A binder that lies across a sheet of β-strands has to satisfy a mixed surface, where leucines that favor burial sit beside glutamates and arginines that need water or a polar partner. Here that surface belongs to a DUF2218 domain-containing protein from an unclassified Marinobacter, and the binder is a nanobody. Nothing here is measured at the bench: the structures and every effect on binding are a model's predictions.

The target sequence is MKKESPPVKTLQTIVAIEQPSLLLNRLCKHFRHKVPAEWDEHQGRVEFKPGLCLLTAEGNRLHILLEAETDSALESLKMILDIHIQRMARKEELELTWESAPT

The starting nanobody is DVQLVESGGGLVQAGGSLGLSCAASGTSISSSRVGWYRQAPGKQREMVATSFGNFKPLYADSAKGRFTISRDNAKNTVYLQMNSLKPEDTAVYYCNYVNPASLQLADHYWGQGTQVTVSS

Predicted complex (target, then binder):
């Protein structure tokens, strides 16, 4: 019997980058044209239709947490972030590893 | 070692108000995504309200206009003020913290829950 998942499902990743606040700003500024977003130098929140994207910049890392109600919604958010992070970080061969947050 | 302790639940008449609190130890709420969730018997746990950073809180449609999430970073405590309560608000209310740690992946933390019962 499968355990019922909690209503909030998550995926997260950490992007190693020298200026994480710059990447955060680029991502949030881009998405703000299409969906609600709020951000500052250290944190950001983007309200995609399938779910939320929370960003935290510190040191040389950008932490990205995705929250949604279903696994398929999380996969949609993951695809959106993978494409845009690769473009906006301007790092060739950047591949992100996404993991579920422990509960 | 992170602990979350909810309090403030109880029995209240429809139309009444109740204030919940969630005190955190072992972590700081100032940089965390904090939230209140609820679960009625036989139903899935659902989001009620969330707060992240200094951004405007987000609310479930069922809570908008009636509930207010707030936090006191100095007391490391999150609050949920519930007004105009209805019998359908009857549930166990949980607080939830997610600390995005820039050095490692974040963990979810849940409290034990506090029962809210709204009688008609």
């Amino acid at each position: 019997m499968k355990k019922e998942s909690p209503p909030v499902k998550t995926l997260q990743t950490i992007v190693a980058i020298e200026q994480p606040s710059l990447l955060l700003n680029r991502l949030c500024k881009h998405f703000r044209h299409k969906v609600p977003a709020e951000w500052d130098e250290h944190q950001g929140r983007v309200e995609f239709k399938p779910g939320l994207c929370l960003l935290t910049a510190e040191g040389n890392r950008l932490h990205i947490l995705l929250e949604a109600e279903t696994d398929s919604a999380l996969e949609s958010l993951k695809m959106i972030l993978d494409i845009h992070i690769q473009r906006m970080a301007r790092k060739e061969e950047l591949e992100l590893t996404w993991e579920s947050a422990p509960t | 070692d992170v602990q979350l302790v909810e309090s403030g639940g109880g029995l209240v008449q429809a139309g009444g108000s109740l204030g919940l609190s969630c005190a955190a130890s072992g972590t700081s709420i100032s940089s965390s995504r904090v939230g209140w969730y609820r679960q009625a018997p036989g139903k899935q746990r659902e989001m009620v309200a969330t707060s992240f950073g200094n951004f405007k809180p987000l609310y479930a449609d069922s809570a908008k206009g009636r509930f207010t999430i707030s936090r006191d970073n100095a007391k490391n405590t999150v609050y949920l003020q519930m007004n105009s309560l209805k019998p359908e608000d009857t549930a166990v209310y949980y607080c939830n913290y997610v600390n995005p740690a820039s050095l490692q992946l974040a963990d979810h933390y849940w409290g034990q829950g506090t029962q809210v019962t709204v009688s008609s």

Residues are numbered sequentially along each chain, not by an antibody scheme. At the outset, the binder's CDR1 supplies Arg33, which forms a salt bridge with target Glu67. Its CDR2 lies against the target strands bearing Glu38, Gln43 and Arg45, its CDR3 reaches from target His63 across to Gln12, and its framework touches target Pro7 and Val8.

If the binder takes asparagine in place of Leu103, in CDR3, its complex with the target is predicted to form more readily. The leucine makes a backbone hydrogen bond to target Arg61, whereas the asparagine only grazes Arg61 and Ile14. Binder Ser102 now rests against Arg61, and Trp110 against target Pro7. A polar residue may be more comfortable at this lightly buried position, though the contacts do not settle the matter. The mutation is carried forward.

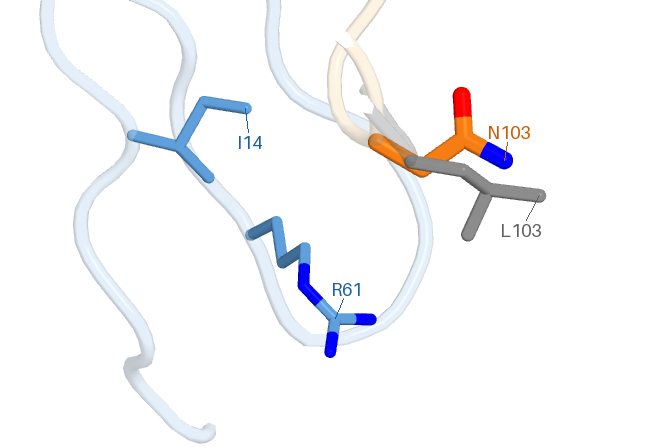
Asparagine in place of Leu103 near target Ile14 and Arg61, with the old side chain gray, the new one orange and target residues blue. Throughout, dashed lines are the polar contacts of just the one model drawn; the description keeps to bonds found in a majority of the models.

A CDR2 variant with tryptophan in place of Phe52, leucine in place of Phe55 and serine in place of Lys56 is computed to be beneficial. Trp52 inherits the contacts with target Gln43 and Leu54, and binder Leu55 keeps those with Glu38, Trp39, Gln43 and Gly44 while releasing Arg45. Ser56 preserves the backbone hydrogen bonds to target Glu38 and Arg45 and adds a further bond to Glu38, as suits a small hydroxyl. Elsewhere, binder His108 gains a hydrogen bond to target Glu67, and Ser31 loses one to Gln43. The credit cannot be divided, and all three mutations join the best design so far.

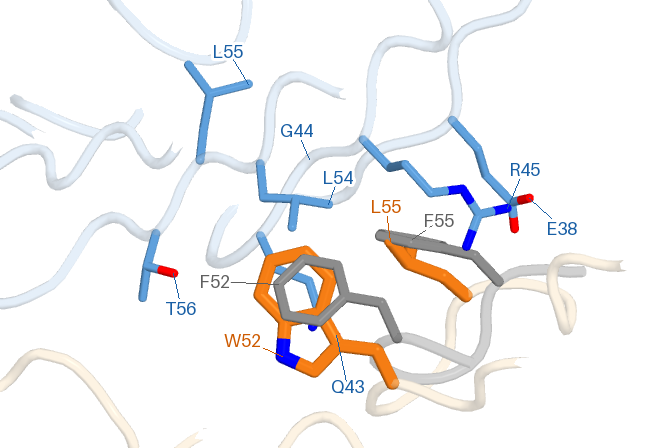
Leucine in place of Phe55 and tryptophan in place of Phe52, with target Glu38, Gln43, Arg45 and Leu54.

With valine in place of Ser56 and aspartate in place of Leu58, the binder is expected to grip the target far worse. The model cannot place it reliably. Valine lacks the hydroxyl to offer target Glu38, and aspartate would put a negative charge where leucine lies against target Arg45, Glu47 and Leu52. Either could be responsible.

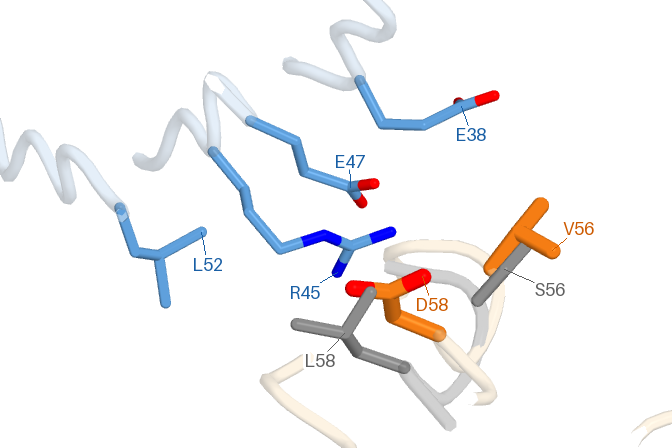
Aspartate in place of Leu58 and valine in place of Ser56, with target Glu38, Arg45, Glu47 and Leu52.

Through serine in place of Asn54, glutamine in place of Leu58 and alanine in place of Ser102, the binder's predicted affinity falls. Ser54 keeps the backbone bond to target Gln43 and adds a hydrogen bond to Asp40. Ala102 touches target Glu58 and Arg61 but lacks the serine's backbone bond to the latter. Binder Gln58 retains only target Arg45, so lost cover over Glu47 and Leu52 is a plausible cost.

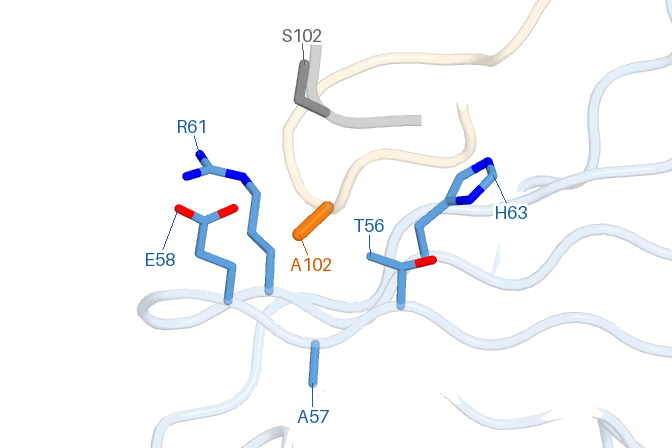
Alanine in place of Ser102 near target Thr56, Glu58 and Arg61, with the earlier binder superimposed on the variant.

Isoleucine in place of Leu55, threonine in place of Ser56 and tryptophan in place of Leu58 give what is likely a far poorer binder than the best design so far. The nanobody docks differently, with Ile55 on target Leu52 and Leu54, Thr56 bonded to Glu67, and Trp58 against target Thr56, Glu58 and His63. These contacts replace the original CDR2 pairing, which suggests that the branched or bulkier residues fit it badly.

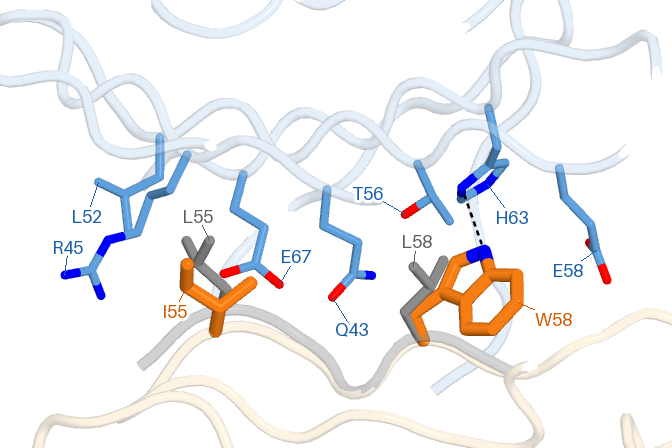
Isoleucine in place of Leu55 and tryptophan in place of Leu58, with target Arg45, Leu52 and His63 and the earlier binder superimposed.

If the binder receives arginine in place of Leu55, isoleucine in place of Ala106 and tyrosine in place of Asp107, the complex is predicted to form far less readily. No dependable arrangement emerges. Arginine would bring a long, charged chain to the patch around target Trp39, and isoleucine might crowd the backbone bond from binder residue 106 to target Gln12. Asp107 normally touches target Pro102. The three effects cannot be separated.

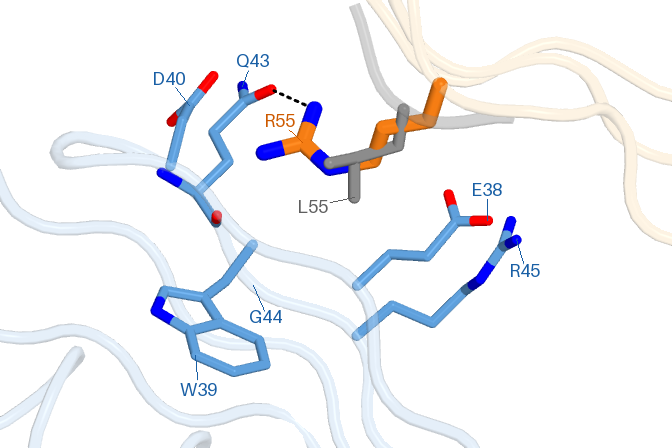
Arginine in place of Leu55, with target Glu38, Trp39, Gln43 and Arg45.

The variant with arginine in place of Asn54, isoleucine in place of Leu105 and glycine in place of His108 is computed to be detrimental. Arg54 keeps the backbone bond to target Gln43, but the binder shifts. Ile105 leaves target Gln12 and Glu99, and glycine abandons the histidine's contacts with Val8 and Glu67. Binder Ala106 also loses its bond to Gln12. New hydrogen bonds from binder Gln104 to target Thr10 and Gln12 apparently do not compensate.

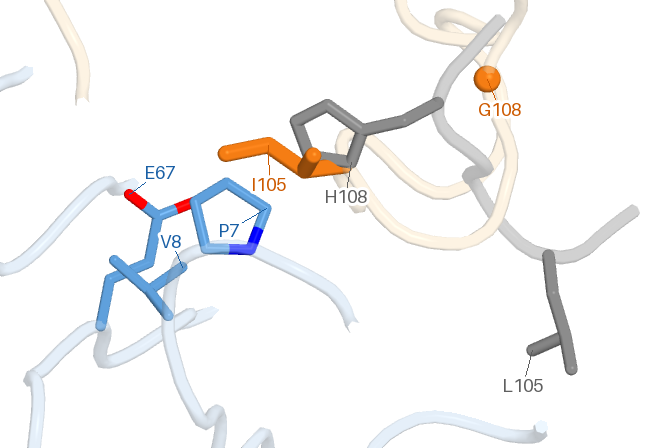
Isoleucine in place of Leu105 and glycine in place of His108, with target Pro7, Val8 and Glu67 and the earlier binder superimposed.

With phenylalanine in place of Gly53, tyrosine in place of Leu55 and tryptophan in place of Ser102, the binder is expected to hold the target much more weakly. Its position becomes uncertain. Large rings replace residues lying by target Gln43, Trp39 and Arg61, respectively, so crowding is possible. An aromatic ring at binder position 55 is not excluded in itself, since the starting design has one.

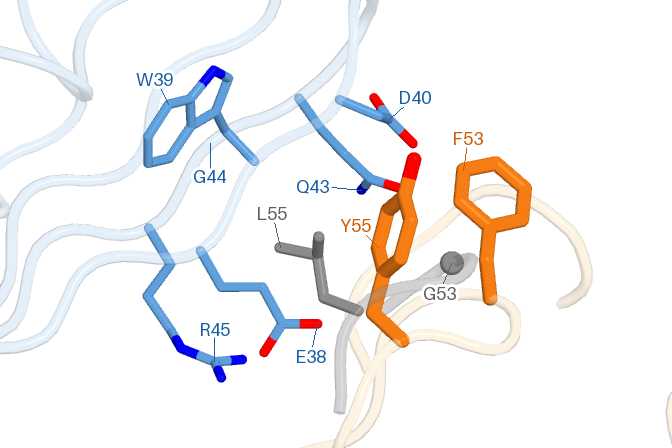
Tyrosine in place of Leu55 and phenylalanine in place of Gly53, overlaid on the earlier complex near target Glu38, Trp39 and Gln43.

Threonine in place of Pro57 is the next modification, and predicted affinity falls sharply. The model finds no trustworthy complex, although the proline only brushes target Arg45. Contacts therefore explain little. Proline restricts the backbone, and it may hold its neighbors Ser56 and Leu58 in register with the target.

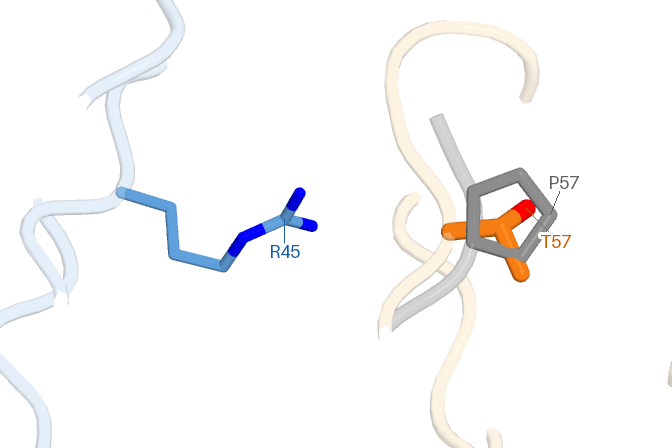
Threonine in place of Pro57, overlaid on the earlier complex beside target Arg45.

Arginine in place of Leu58 likely makes a poorer binder than the best design so far. It touches the same target residues, Arg45, Glu47 and Leu52, and forms a salt bridge with Glu47, but it also sets its positive charge close to Arg45. Framework contacts with target Pro7 and Val8 are lost as well. With opposite charges side by side on the target, a neutral leucine may be the better compromise.

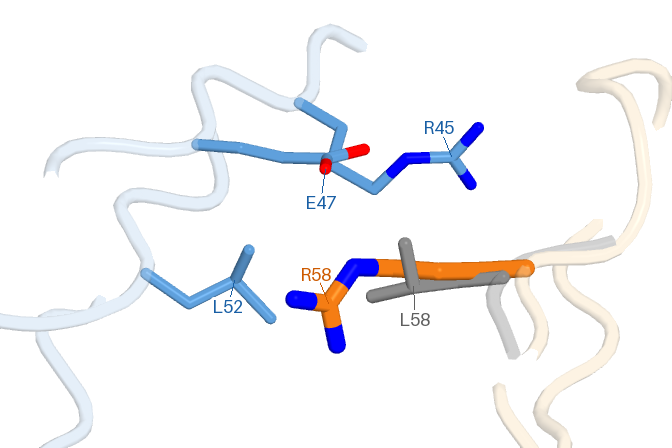
Arginine in place of Leu58, with target Arg45, Glu47 and Leu52.

If the binder takes histidine in place of Gly53, tryptophan in place of Asn103 and tyrosine in place of Asp107, the complex is predicted to form about as readily. His53 finds no lasting partner, Trp103 leans on target Arg61, and Tyr107 covers target Ala101 as well as Pro102. Meanwhile, binder Trp52 and Leu55 lose target Gln43. Gains and losses may cancel, and the mutations are not kept.

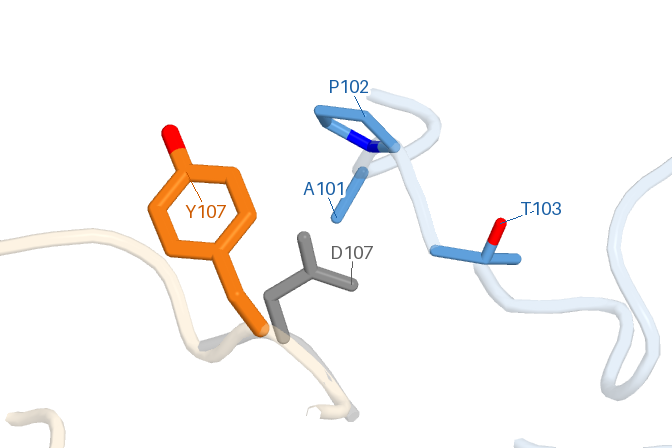
Tyrosine in place of Asp107, with target Ala101, Pro102 and Thr103.

Proline in place of Val98, in CDR3, is computed to be strongly detrimental. The valine makes only glancing contact with target Leu65, and the proline makes none that persists. Yet the binder shifts, pulling its Leu105 off target Gln12 and Glu99 and its Tyr37 off Val8. Proline lacks a backbone NH and probably distorts the base of the loop.

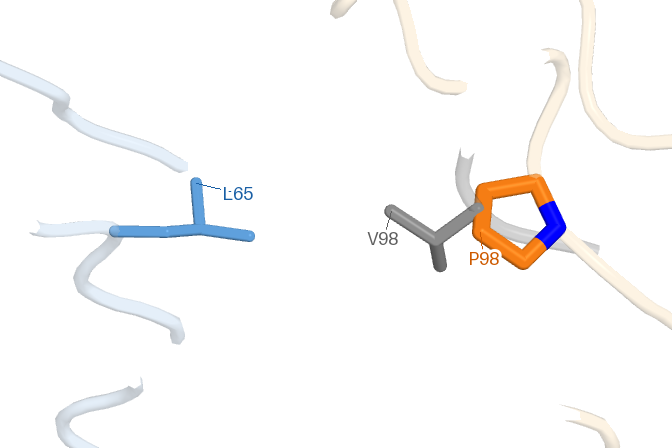
Proline in place of Val98, with target Leu65.

With aspartate in place of Asn103, the binder is expected to grip less well. Both residues merely skim target Arg61, and the aspartate also skims Ile14. Although an acid beside an arginine looks attractive, no salt bridge appears. The contacts leave the loss unexplained.

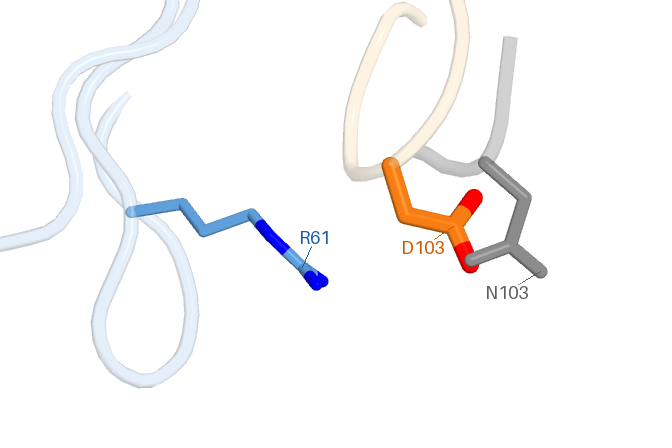
Aspartate in place of Asn103, with target Arg61.

When the modification is alanine in place of Arg33, predicted affinity drops steeply. The arginine lies across target Leu54 and pairs its charge with Glu67, while alanine hardly reaches the leucine and forms no salt bridge. Binder Asp107 and Trp110 also lose contacts. This single mutation points to Arg33 as an anchor that serves both kinds of chemistry on the sheet.

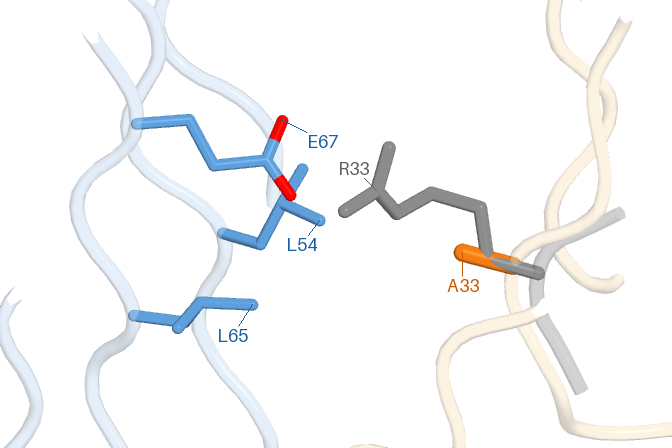
Alanine in place of Arg33, with target Leu54, Leu65 and Glu67.

Arginine in place of Trp52 and alanine in place of Ser56 yield a likely much poorer binder. No credible docking is found. The first mutation replaces the ring on target Gln43 and Leu54 with a charge, and the second removes the hydroxyl available to Glu38. Their separate costs are unknown.

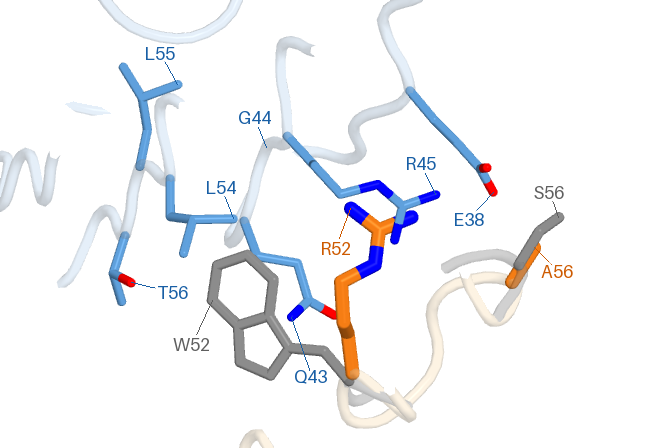
Arginine in place of Trp52 and alanine in place of Ser56, overlaid on the earlier complex near target Glu38, Gln43 and Leu54.

If the binder receives leucine in place of Pro100 and glutamate in place of Gln104, the complex is predicted to form more readily. Neither old residue has a persistent partner. Leu100 lightly touches target Leu54, Thr56, His63 and Leu65, and Glu104 approaches Ile14 and His63. Binder Ser102 gains contact with target Ala57 and a hydrogen bond to the backbone of Glu58. The loop may be settling more closely onto the sheet, though neither mutation is tested alone. Both are carried forward.

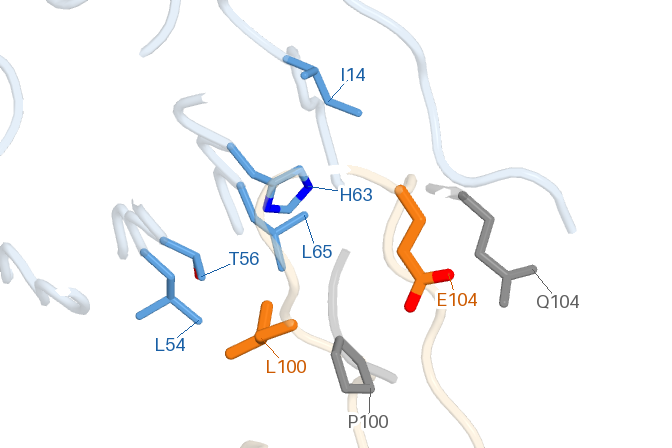
Leucine in place of Pro100 and glutamate in place of Gln104, with target Ile14, Leu54, His63 and Leu65.

Serine in place of Ala101 is computed to be inconsequential. Either residue just reaches target Thr56 and His63. Binder Asn103 gains a hydrogen bond to target Arg61 while Ser102 loses Ala57, apparently an even exchange. The alanine stays.

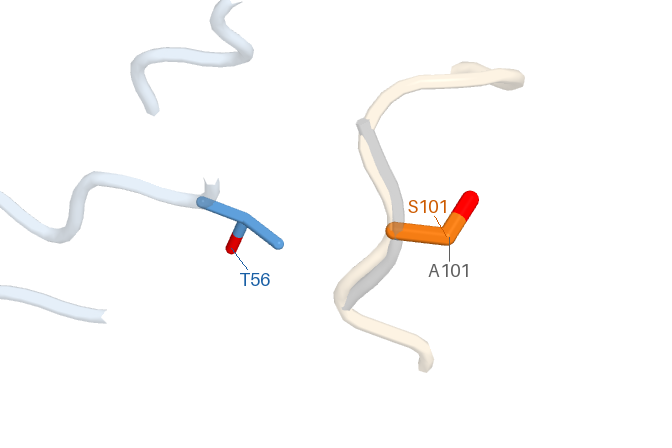
Serine in place of Ala101, with target Thr56.

With isoleucine in place of Leu100, alanine in place of Ser102 and glutamine in place of Asp107, the binder is expected to grip about the same. Ile100 keeps the light contacts except target Leu65, Ala102 trades the hydrogen bond to Glu58 for contact with Thr56, and Gln107 still rests on target Pro102. These positions seem to tolerate modest changes, but none is adopted.

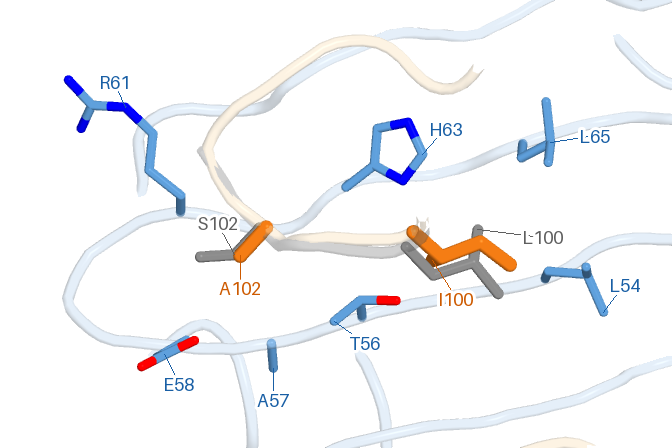
Alanine in place of Ser102 and isoleucine in place of Leu100, with target Leu54, Thr56, Glu58 and Arg61.

The best design overall carries Trp52, Leu55, Ser56, Leu100, Asn103 and Glu104. It is predicted to bind far better than the starting nanobody, with a confidently modelled interface.

Its sequence is DVQLVESGGGLVQAGGSLGLSCAASGTSISSSRVGWYRQAPGKQREMVATSWGNLSPLYADSAKGRFTISRDNAKNTVYLQMNSLKPEDTAVYYCNYVNLASNELADHYWGQGTQVTVSS

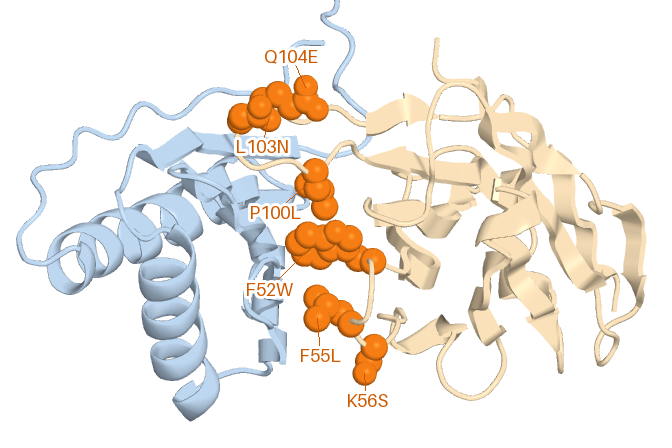
The whole final complex, with the target pale blue, the binder pale orange and side chains that differ from the start as orange spheres.

For this target, the predictions favor an arginine at binder position 33, spanning target Leu54 and Glu67. In CDR2 they favor an aromatic residue at 52 over target Leu54, leucine at 55 against Trp39, serine at 56 bonding to Glu38, proline at 57, and neutral leucine at 58 across Arg45, Glu47 and Leu52. The evidence for positions 52, 55 and 56 comes only from combined mutations.

In CDR3, the favored design has an aliphatic residue at 100 together with glutamate at 104, a small residue at 102, and asparagine rather than leucine or aspartate at 103. It preserves Leu105 and Ala106 against target Gln12 and His108 against Val8 and Glu67, with framework Tyr37, Arg45 and Trp110 around target Pro7 and Val8. Binder positions 101 and 107 appear permissive. The predictions argue against truncating Arg33, placing a charge at 58, or disturbing the backbone by replacing Pro57 or introducing proline at 98.